Side chain replacements in an antibody Fv against a Bacillaceae metallopeptidase

A histidine marks this binding site, the first of the two in the His-Glu-x-x-His motif typical of metallopeptidases. It sits on a helix of our target, a metallopeptidase family protein from Bacillaceae. The binder is an antibody Fv with a heavy chain (HC) and a light chain (LC). All structures and binding outcomes here are computer predictions, and none is measured.

Target sequence: MADYPRTGLRIRCEQGVHPEVKRACLEFAKWLRKEFEFPIRVVVYLKKDYQIKNKFTNELVSATFCAPFDKREEPYIRIATGDYRELLEENGQDDALAAILGSIAHEMGHYYQWIDDLDLDRAKRF

Starting Fv: VH: QVQLVQSGAEVKKPGASVKVSCKAFGYYFAIYFIHWVRQAPGQGLEWVGWILPIVGFTNYAQKFQGRVTMTRDTSISTAYMELSRLRSDDTAVYYCARAIFYGNYPGVLDYWGQGTMVTVSS VL: DIQMTQSPSSVSASVGDRVTIACRASQSINKYLNWYQQRPGKAPQLLIYAASKLQSGVPSRFSGSGSGTDFTLTINSLQPEDFATYYCQQGKSLRLTFGGGTKLEIK

In silico complex, binder last:
Amino acid sequence: MADYPRTGLRIRCEQGVHPEVKRACLEFAKWLRKEFEFPIRVVVYLKKDYQIKNKFTNELVSATFCAPFDKREEPYIRIATGDYRELLEENGQDDALAAILGSIAHEMGHYYQWIDDLDLDRAKRF
Amino acid sequence: QVQLVQSGAEVKKPGASVKVSCKAFGYYFAIYFIHWVRQAPGQGLEWVGWILPIVGFTNYAQKFQGRVTMTRDTSISTAYMELSRLRSDDTAVYYCARAIFYGNYPGVLDYWGQGTMVTVSS
Amino acid sequence: DIQMTQSPSSVSASVGDRVTIACRASQSINKYLNWYQQRPGKAPQLLIYAASKLQSGVPSRFSGSGSGTDFTLTINSLQPEDFATYYCQQGKSLRLTFGGGTKLEIK
């Protein structure tokens, strides 16, 4: 059967997330897959919540990157989107979406830091 | 550690353009918003606009629409602000600043460049 | 845009004094309020974010409070290096706005 790891970037959207946030994040993921490599699969979970609990610090935050220690486990990102309507009212659509896309981009930075620490480039390129 | 280093002072005539650079060190440049803020002599701080380097998205204060352009070159971790059709009231120190998030709002300016004096005189 | 009003515009004080500076937003900004210190000839530096959270390396004599529209920066037991200009800034909107500043001068 096929060997791991799986590759790619995926968006998973919780029911209740604003349709414009879902659309924008899916379009952003299409662009990101063209511009960047994802040698280990990472899923971005769009959450309807205003905040989410960081499993390591117990703090309420708006975005997290879960960095598994075991390289056979897949990393994931969670983005709280429950404040989108407030962002929209105060900033307009372009700025509100830019803030959410910026959160995804920020957590991708942690993904690539994690990738670099694993020294996967030479072993996983095909 | 984190540092933003800006280009040197400029003296310009009315009607000219100026392009200020802001080179980042010590962090992953592409994933942090950069805001540009100016300060006229003896005056307070005035927001000019922001750029998100990874995608190149920008937004500008109303008074600068049509005169300001913010760009970046991620290969050298550098942001740019260009202001055209300069007039004497554009004389100011121009700062770049890195933004971090609080919540989903990237409006906390935790590291600032040293500033670039732009003087516009006849 | 969200208007930020700072008061007073200047204050004269002595080393060891306690000083408070007020900042008011034209609409609720929750806790998305930051404070900066600017020494003469220098760039601003972040002191406080999210109304009350001290930036790393900032002395504990600085504190911030408030939520909604009314915010306060307090400096306990002023030191010589604290004589500077202080700015509040809202970050609820990506279109940032700053208060007019408060110049803290030695008496």

Numbering runs sequentially along each chain and follows no antibody scheme. Binder residues carry HC or LC, and the rest belong to the target. Each step is compared with the baseline, the best design so far.

We begin with HC Ile54Val in CDR-H2, where isoleucine rests against Phe36 and Ala105. The replacement is predicted to destabilize the complex, so isoleucine stays. Valine keeps Phe36 and meets Phe28 and Trp31, but loses Ala105. One carbon smaller, it probably fills this hydrophobic patch less completely.

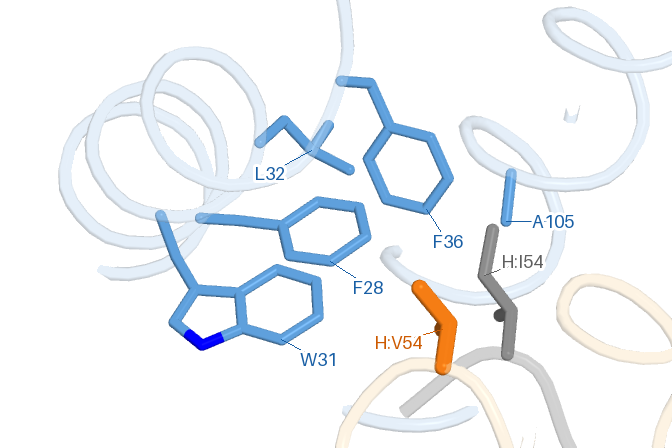
HC Ile54Val near Phe28, Trp31, Phe36 and Ala105, with the old side chain gray, the new one orange and target residues blue. Each close-up shows one of several predicted models, with close polar atoms joined by dashes; the description keeps to bonds found in a majority of the models.

The next step pairs HC Tyr105Leu in CDR-H3 with LC Leu94Trp in CDR-L3. The tyrosine lies against Leu87, while the leucine touches Asp95 and Ala99 and hydrogen bonds through its backbone to Asn91. The result is a large predicted loss, and the baseline stands. No reliable pose emerges, so contacts cannot explain it, though tryptophan may be too bulky here.

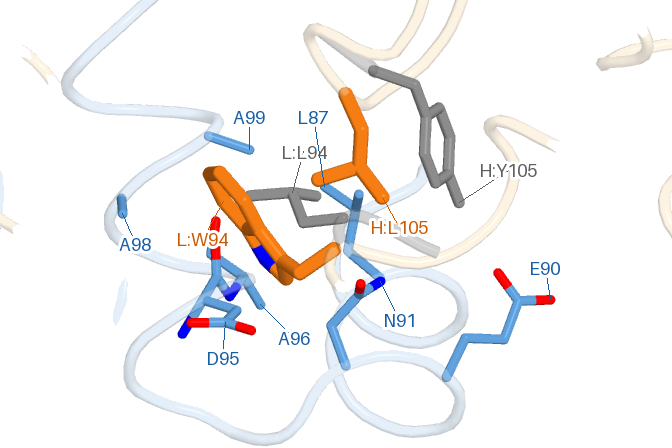
LC Leu94Trp and HC Tyr105Leu, laid onto the earlier pose beside Leu87, Asn91, Asp95 and Ala99.

HC Tyr105Arg alone again replaces the ring that lies against Leu87. The calculation favors it, and it becomes the baseline. Arginine keeps Leu87 and forms salt bridges with Asp83, Glu86 and Glu90, although packing is lost between HC Ile31 and His106 and between HC Asn104 and Asp83. Its long stem apparently serves the leucine while its positive tip complements the acidic cluster.

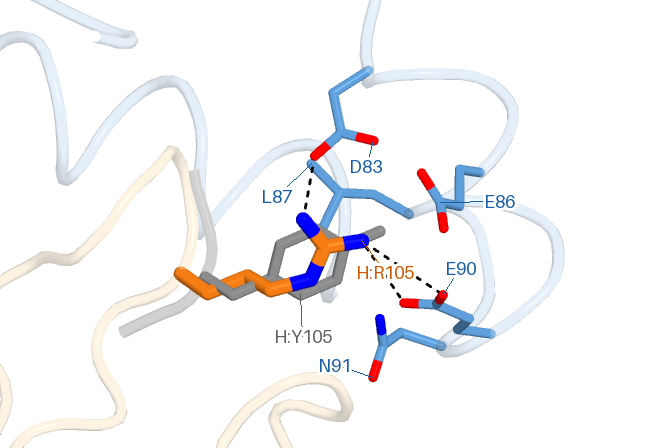
HC Tyr105Arg with Asp83, Glu86, Leu87 and Glu90.

Now HC Arg105Lys changes that bridging residue, together with HC Phe101Met in the same loop, where phenylalanine covers Gly102, Ser103 and His106. The pair gives a predicted loss and is dropped. Methionine keeps the same partners, but lysine holds only Leu87, and the LC Leu94 bond to Asn91 disappears. The missing salt bridges are the likely cost, suggesting that charge alone cannot stand in for arginine's broad guanidinium group.

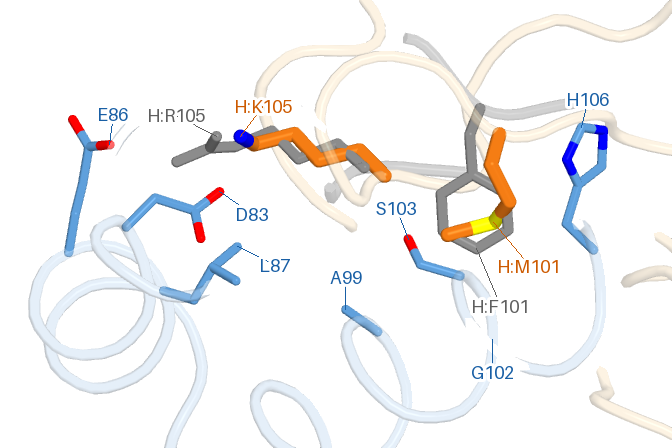
HC Phe101Met and HC Arg105Lys with Asp83, Glu86, Glu90, Gly102 and His106.

HC Gly103Asp and HC Arg105His replace a CDR-H3 glycine that grazes Ser62 and the arginine at the acidic cluster. This step is disfavored by the calculation, and neither is kept. Aspartate hydrogen bonds to Gln51 and Ser62, while the shorter, mostly neutral histidine scarcely reaches Asp83 and Leu87. The new bonds seem not to repay the lost salt bridges.

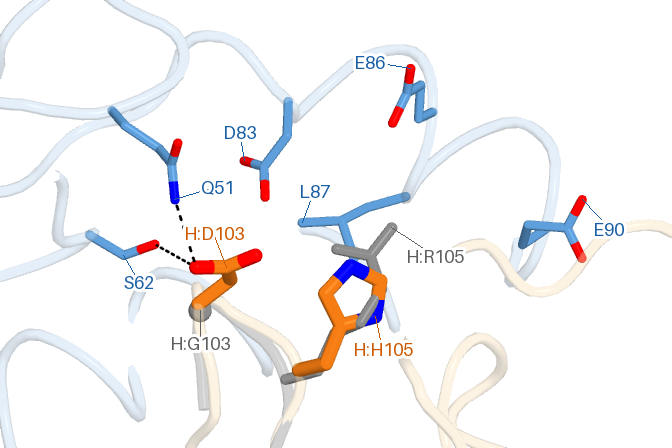
HC Gly103Asp and HC Arg105His with Gln51, Ser62, Asp83, Glu86 and Glu90.

HC Arg105Tyr and LC Leu94Lys next alter the same arginine and the leucine beside Asn91, Asp95 and Ala99. They are predicted to destabilize the complex greatly, so the baseline holds. The variant cannot be placed with confidence. Since it differs from the starting Fv only by the lysine, a charged group probably fits poorly in the leucine's place.

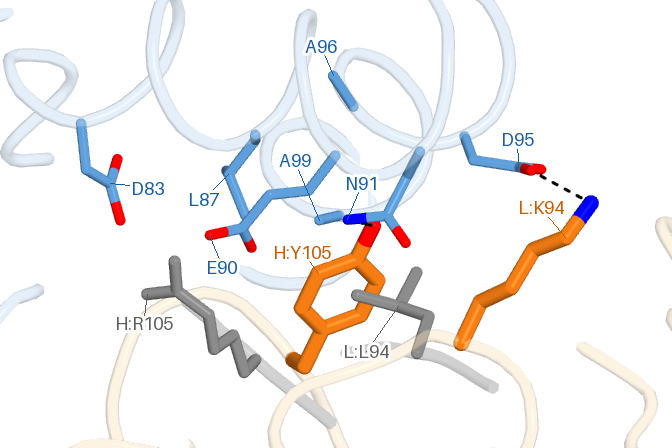
HC Arg105Tyr and LC Leu94Lys with Asp83, Leu87, Asn91, Asp95 and Ala99.

Within CDR-L3, LC Ser93Phe replaces a serine that now just brushes Asn91, and LC Leu94Tyr replaces its neighbor against Asp95 and Ala99. The calculation strongly disfavors the pair, and both are discarded. Phenylalanine meets Glu90, and tyrosine keeps the leucine's contacts while adding packing against Leu87 and Asn91. However, HC Asn104 leaves Ile100 and LC Lys92 loses a salt bridge to Glu86. Two large rings may shift the surrounding interface.

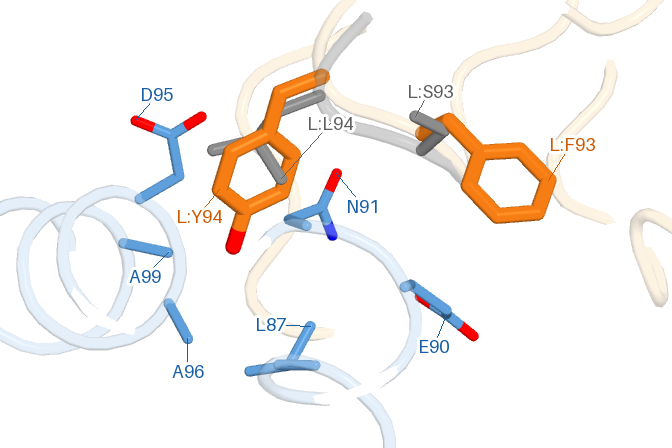
LC Ser93Phe and LC Leu94Tyr with Leu87, Glu90, Asn91, Asp95 and Ala99.

The following step combines HC Phe57His in CDR-H2 with LC Asn30Arg in CDR-L1. The phenylalanine makes only glancing contact with Ala98 and Leu101, as does the asparagine with Tyr50 and Glu86. This is a predicted gain, and both enter the baseline. Histidine sits against Asp94 and Ala98 and hydrogen bonds to Asp95, while arginine forms a salt bridge with Glu86. Each plausibly suits the acidic surface, but their contributions cannot be separated.

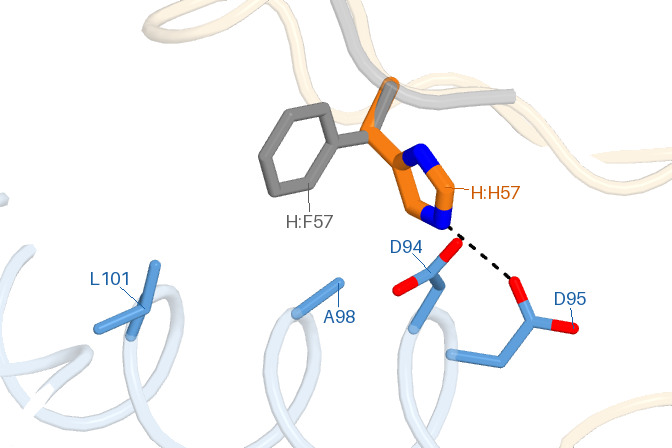
HC Phe57His with Asp94, Asp95, Ala98 and Leu101.

HC Ile31Thr in CDR-H1 comes with HC Phe101Met. The isoleucine touches Ala105 and His106, and the phenylalanine spans Gly102, Ser103 and His106. Together they are predicted to stabilize the complex and are carried forward. Threonine contacts Ala105 and Gly109, and methionine retains the ring's partners. Elsewhere, HC Tyr28 gains Gln113, HC Phe33 gains Gly102 and HC Ile54 gains Leu32. Slimmer side chains may let the loops settle against the helix, though neither replacement can take the credit alone.

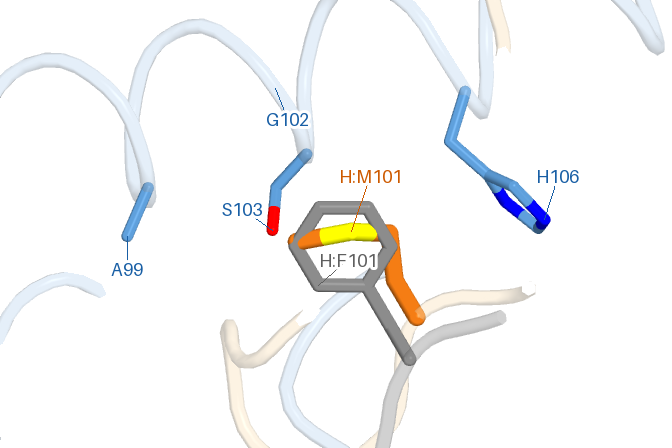
HC Phe101Met with Ala99, Gly102, Ser103 and His106.

In CDR-H1, HC Thr31Ser and HC Tyr32Gln replace the threonine against Ala105 and Gly109 and a tyrosine against His106. Predicted binding is essentially unchanged, and the baseline remains. Serine trades the packing for a backbone-to-backbone hydrogen bond with His106, and glutamine still touches that histidine. HC Leu52 picks up Gly102 and HC Ile54 picks up Ala105, so the exchanges may simply balance.

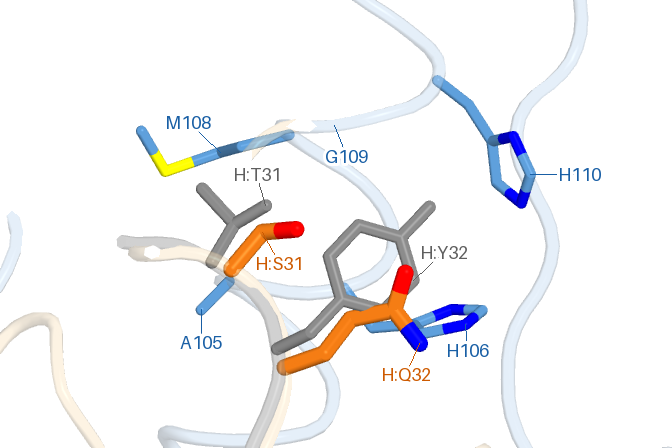
HC Thr31Ser and HC Tyr32Gln with Ala105, His106 and Gly109.

HC Asn104Asp changes a CDR-H3 residue that hydrogen bonds to Asp83, Ser103 and the backbone of Ala80, and leans on Ile100. A large predicted loss follows, so asparagine is retained. Aspartate loses all these partners and touches only Val61. The two side chains are nearly the same shape, but a carboxylate cannot donate hydrogen bonds as an amide does, and Asp83 probably repels it.

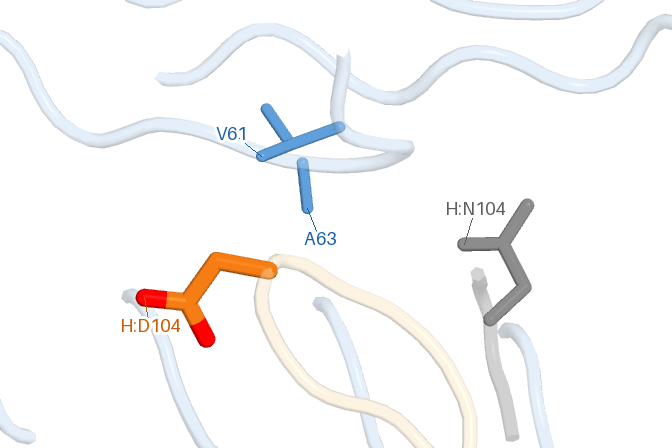
HC Asn104Asp near Val61 and Ala63, with the old binder laid onto the new pose.

HC Ile100Leu, also in CDR-H3, exchanges an isoleucine against His106 for its isomer. The calculation shows no clear preference, and isoleucine stays. Leucine only skims His106, which suggests that close packing here contributes little.

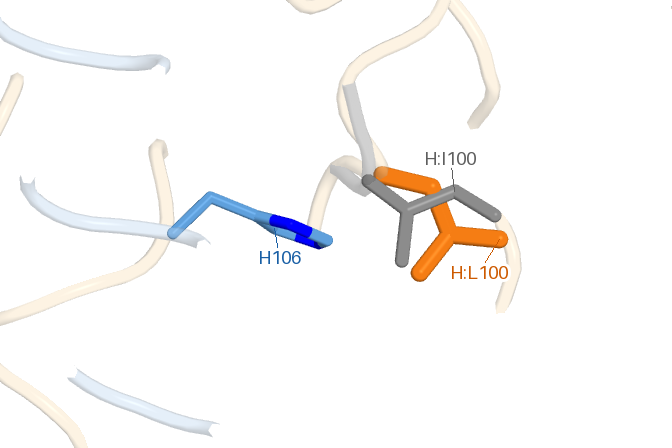
HC Ile100Leu beside His106.

HC Gly103Pro and LC Leu94Tyr replace the glycine lightly touching Ser62 and Asp83 and the leucine seated on Asn91, Asp95 and Ala99. The pair is strongly disfavored by the calculation and is set aside. Proline makes a backbone hydrogen bond to Ser62, but HC Asn104 loses Ala80 and Ile100. Tyrosine keeps the packing but lacks the backbone bond to Asn91. Proline may distort CDR-H3, tyrosine may crowd the helix, or both.

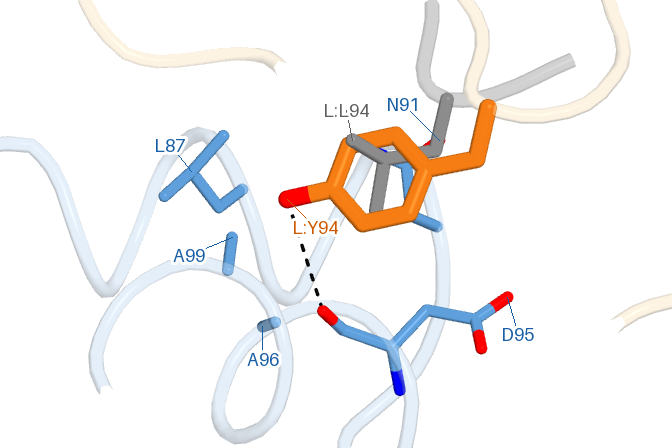
LC Leu94Tyr with Leu87, Asn91, Asp95 and Ala99.

LC Tyr32Pro, at a CDR-L1 residue in faint contact with Tyr50, accompanies LC Leu94Asn, at the leucine on Asn91, Asp95 and Ala99. They are predicted to destabilize the complex, and the baseline is kept. Proline has no consistent target contact. Asparagine holds Asn91, backbone bond included, but gives up Asp95 and Ala99. Lost nonpolar packing is a likely cause, although proline may also disturb its own loop.

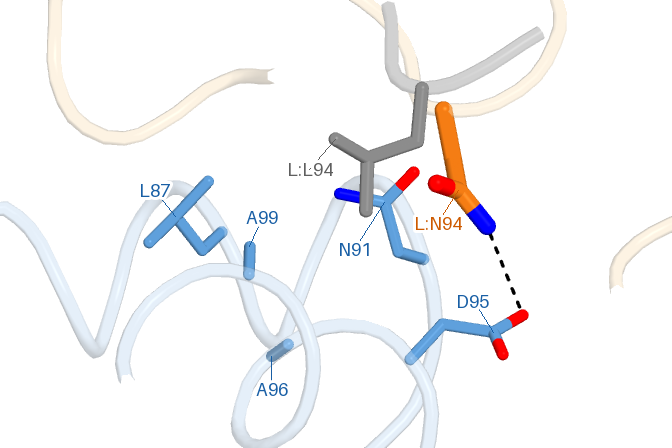
LC Leu94Asn with Leu87, Asn91, Asp95 and Ala99.

The best design of the series carries HC Ile31Thr, HC Phe57His, HC Phe101Met, HC Tyr105Arg and LC Asn30Arg. It shows a large predicted gain over the start, with a confidently modelled interface.

Final Fv: VH: QVQLVQSGAEVKKPGASVKVSCKAFGYYFATYFIHWVRQAPGQGLEWVGWILPIVGHTNYAQKFQGRVTMTRDTSISTAYMELSRLRSDDTAVYYCARAIMYGNRPGVLDYWGQGTMVTVSS VL: DIQMTQSPSSVSASVGDRVTIACRASQSIRKYLNWYQQRPGKAPQLLIYAASKLQSGVPSRFSGSGSGTDFTLTINSLQPEDFATYYCQQGKSLRLTFGGGTKLEIK

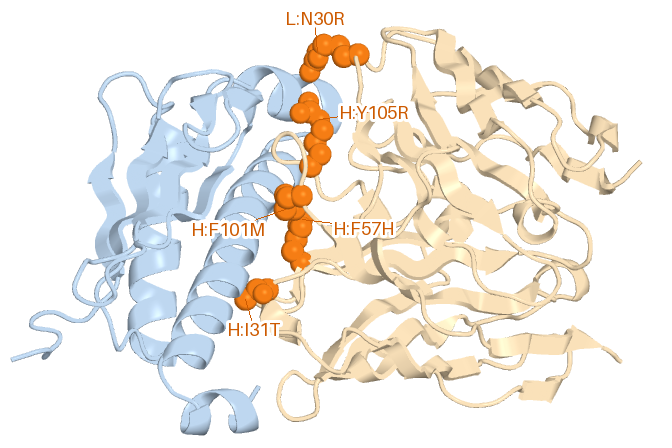
The whole final complex, with the target pale blue, the binder pale orange and side chains that differ from the start as orange spheres.

Against this target, the predictions favor positive charges and hydrogen bond donors facing the acidic surface. CDR-H3 is central, with asparagine at HC 104 bonding to Ala80, Asp83 and Ser103, and arginine at HC 105 bridging Asp83, Glu86 and Glu90. Histidine at HC 57 and arginine at LC 30, favored as a pair, extend this pattern to Asp95 and Glu86.

For packing, the predictions favor isoleucine at HC 54 in the aromatic patch, leucine at LC 94 against Asn91, Asp95 and Ala99, and threonine at HC 31 together with methionine at HC 101 along the His106 helix. They tolerate leucine at HC 100, and serine with glutamine at HC 31 and 32. They advise against an acid at HC 104, valine at HC 54 and giving up the arginine at HC 105. Every variant with an aromatic, charged or polar residue at LC 94 is also disfavored, though each carries a second replacement relative to its baseline.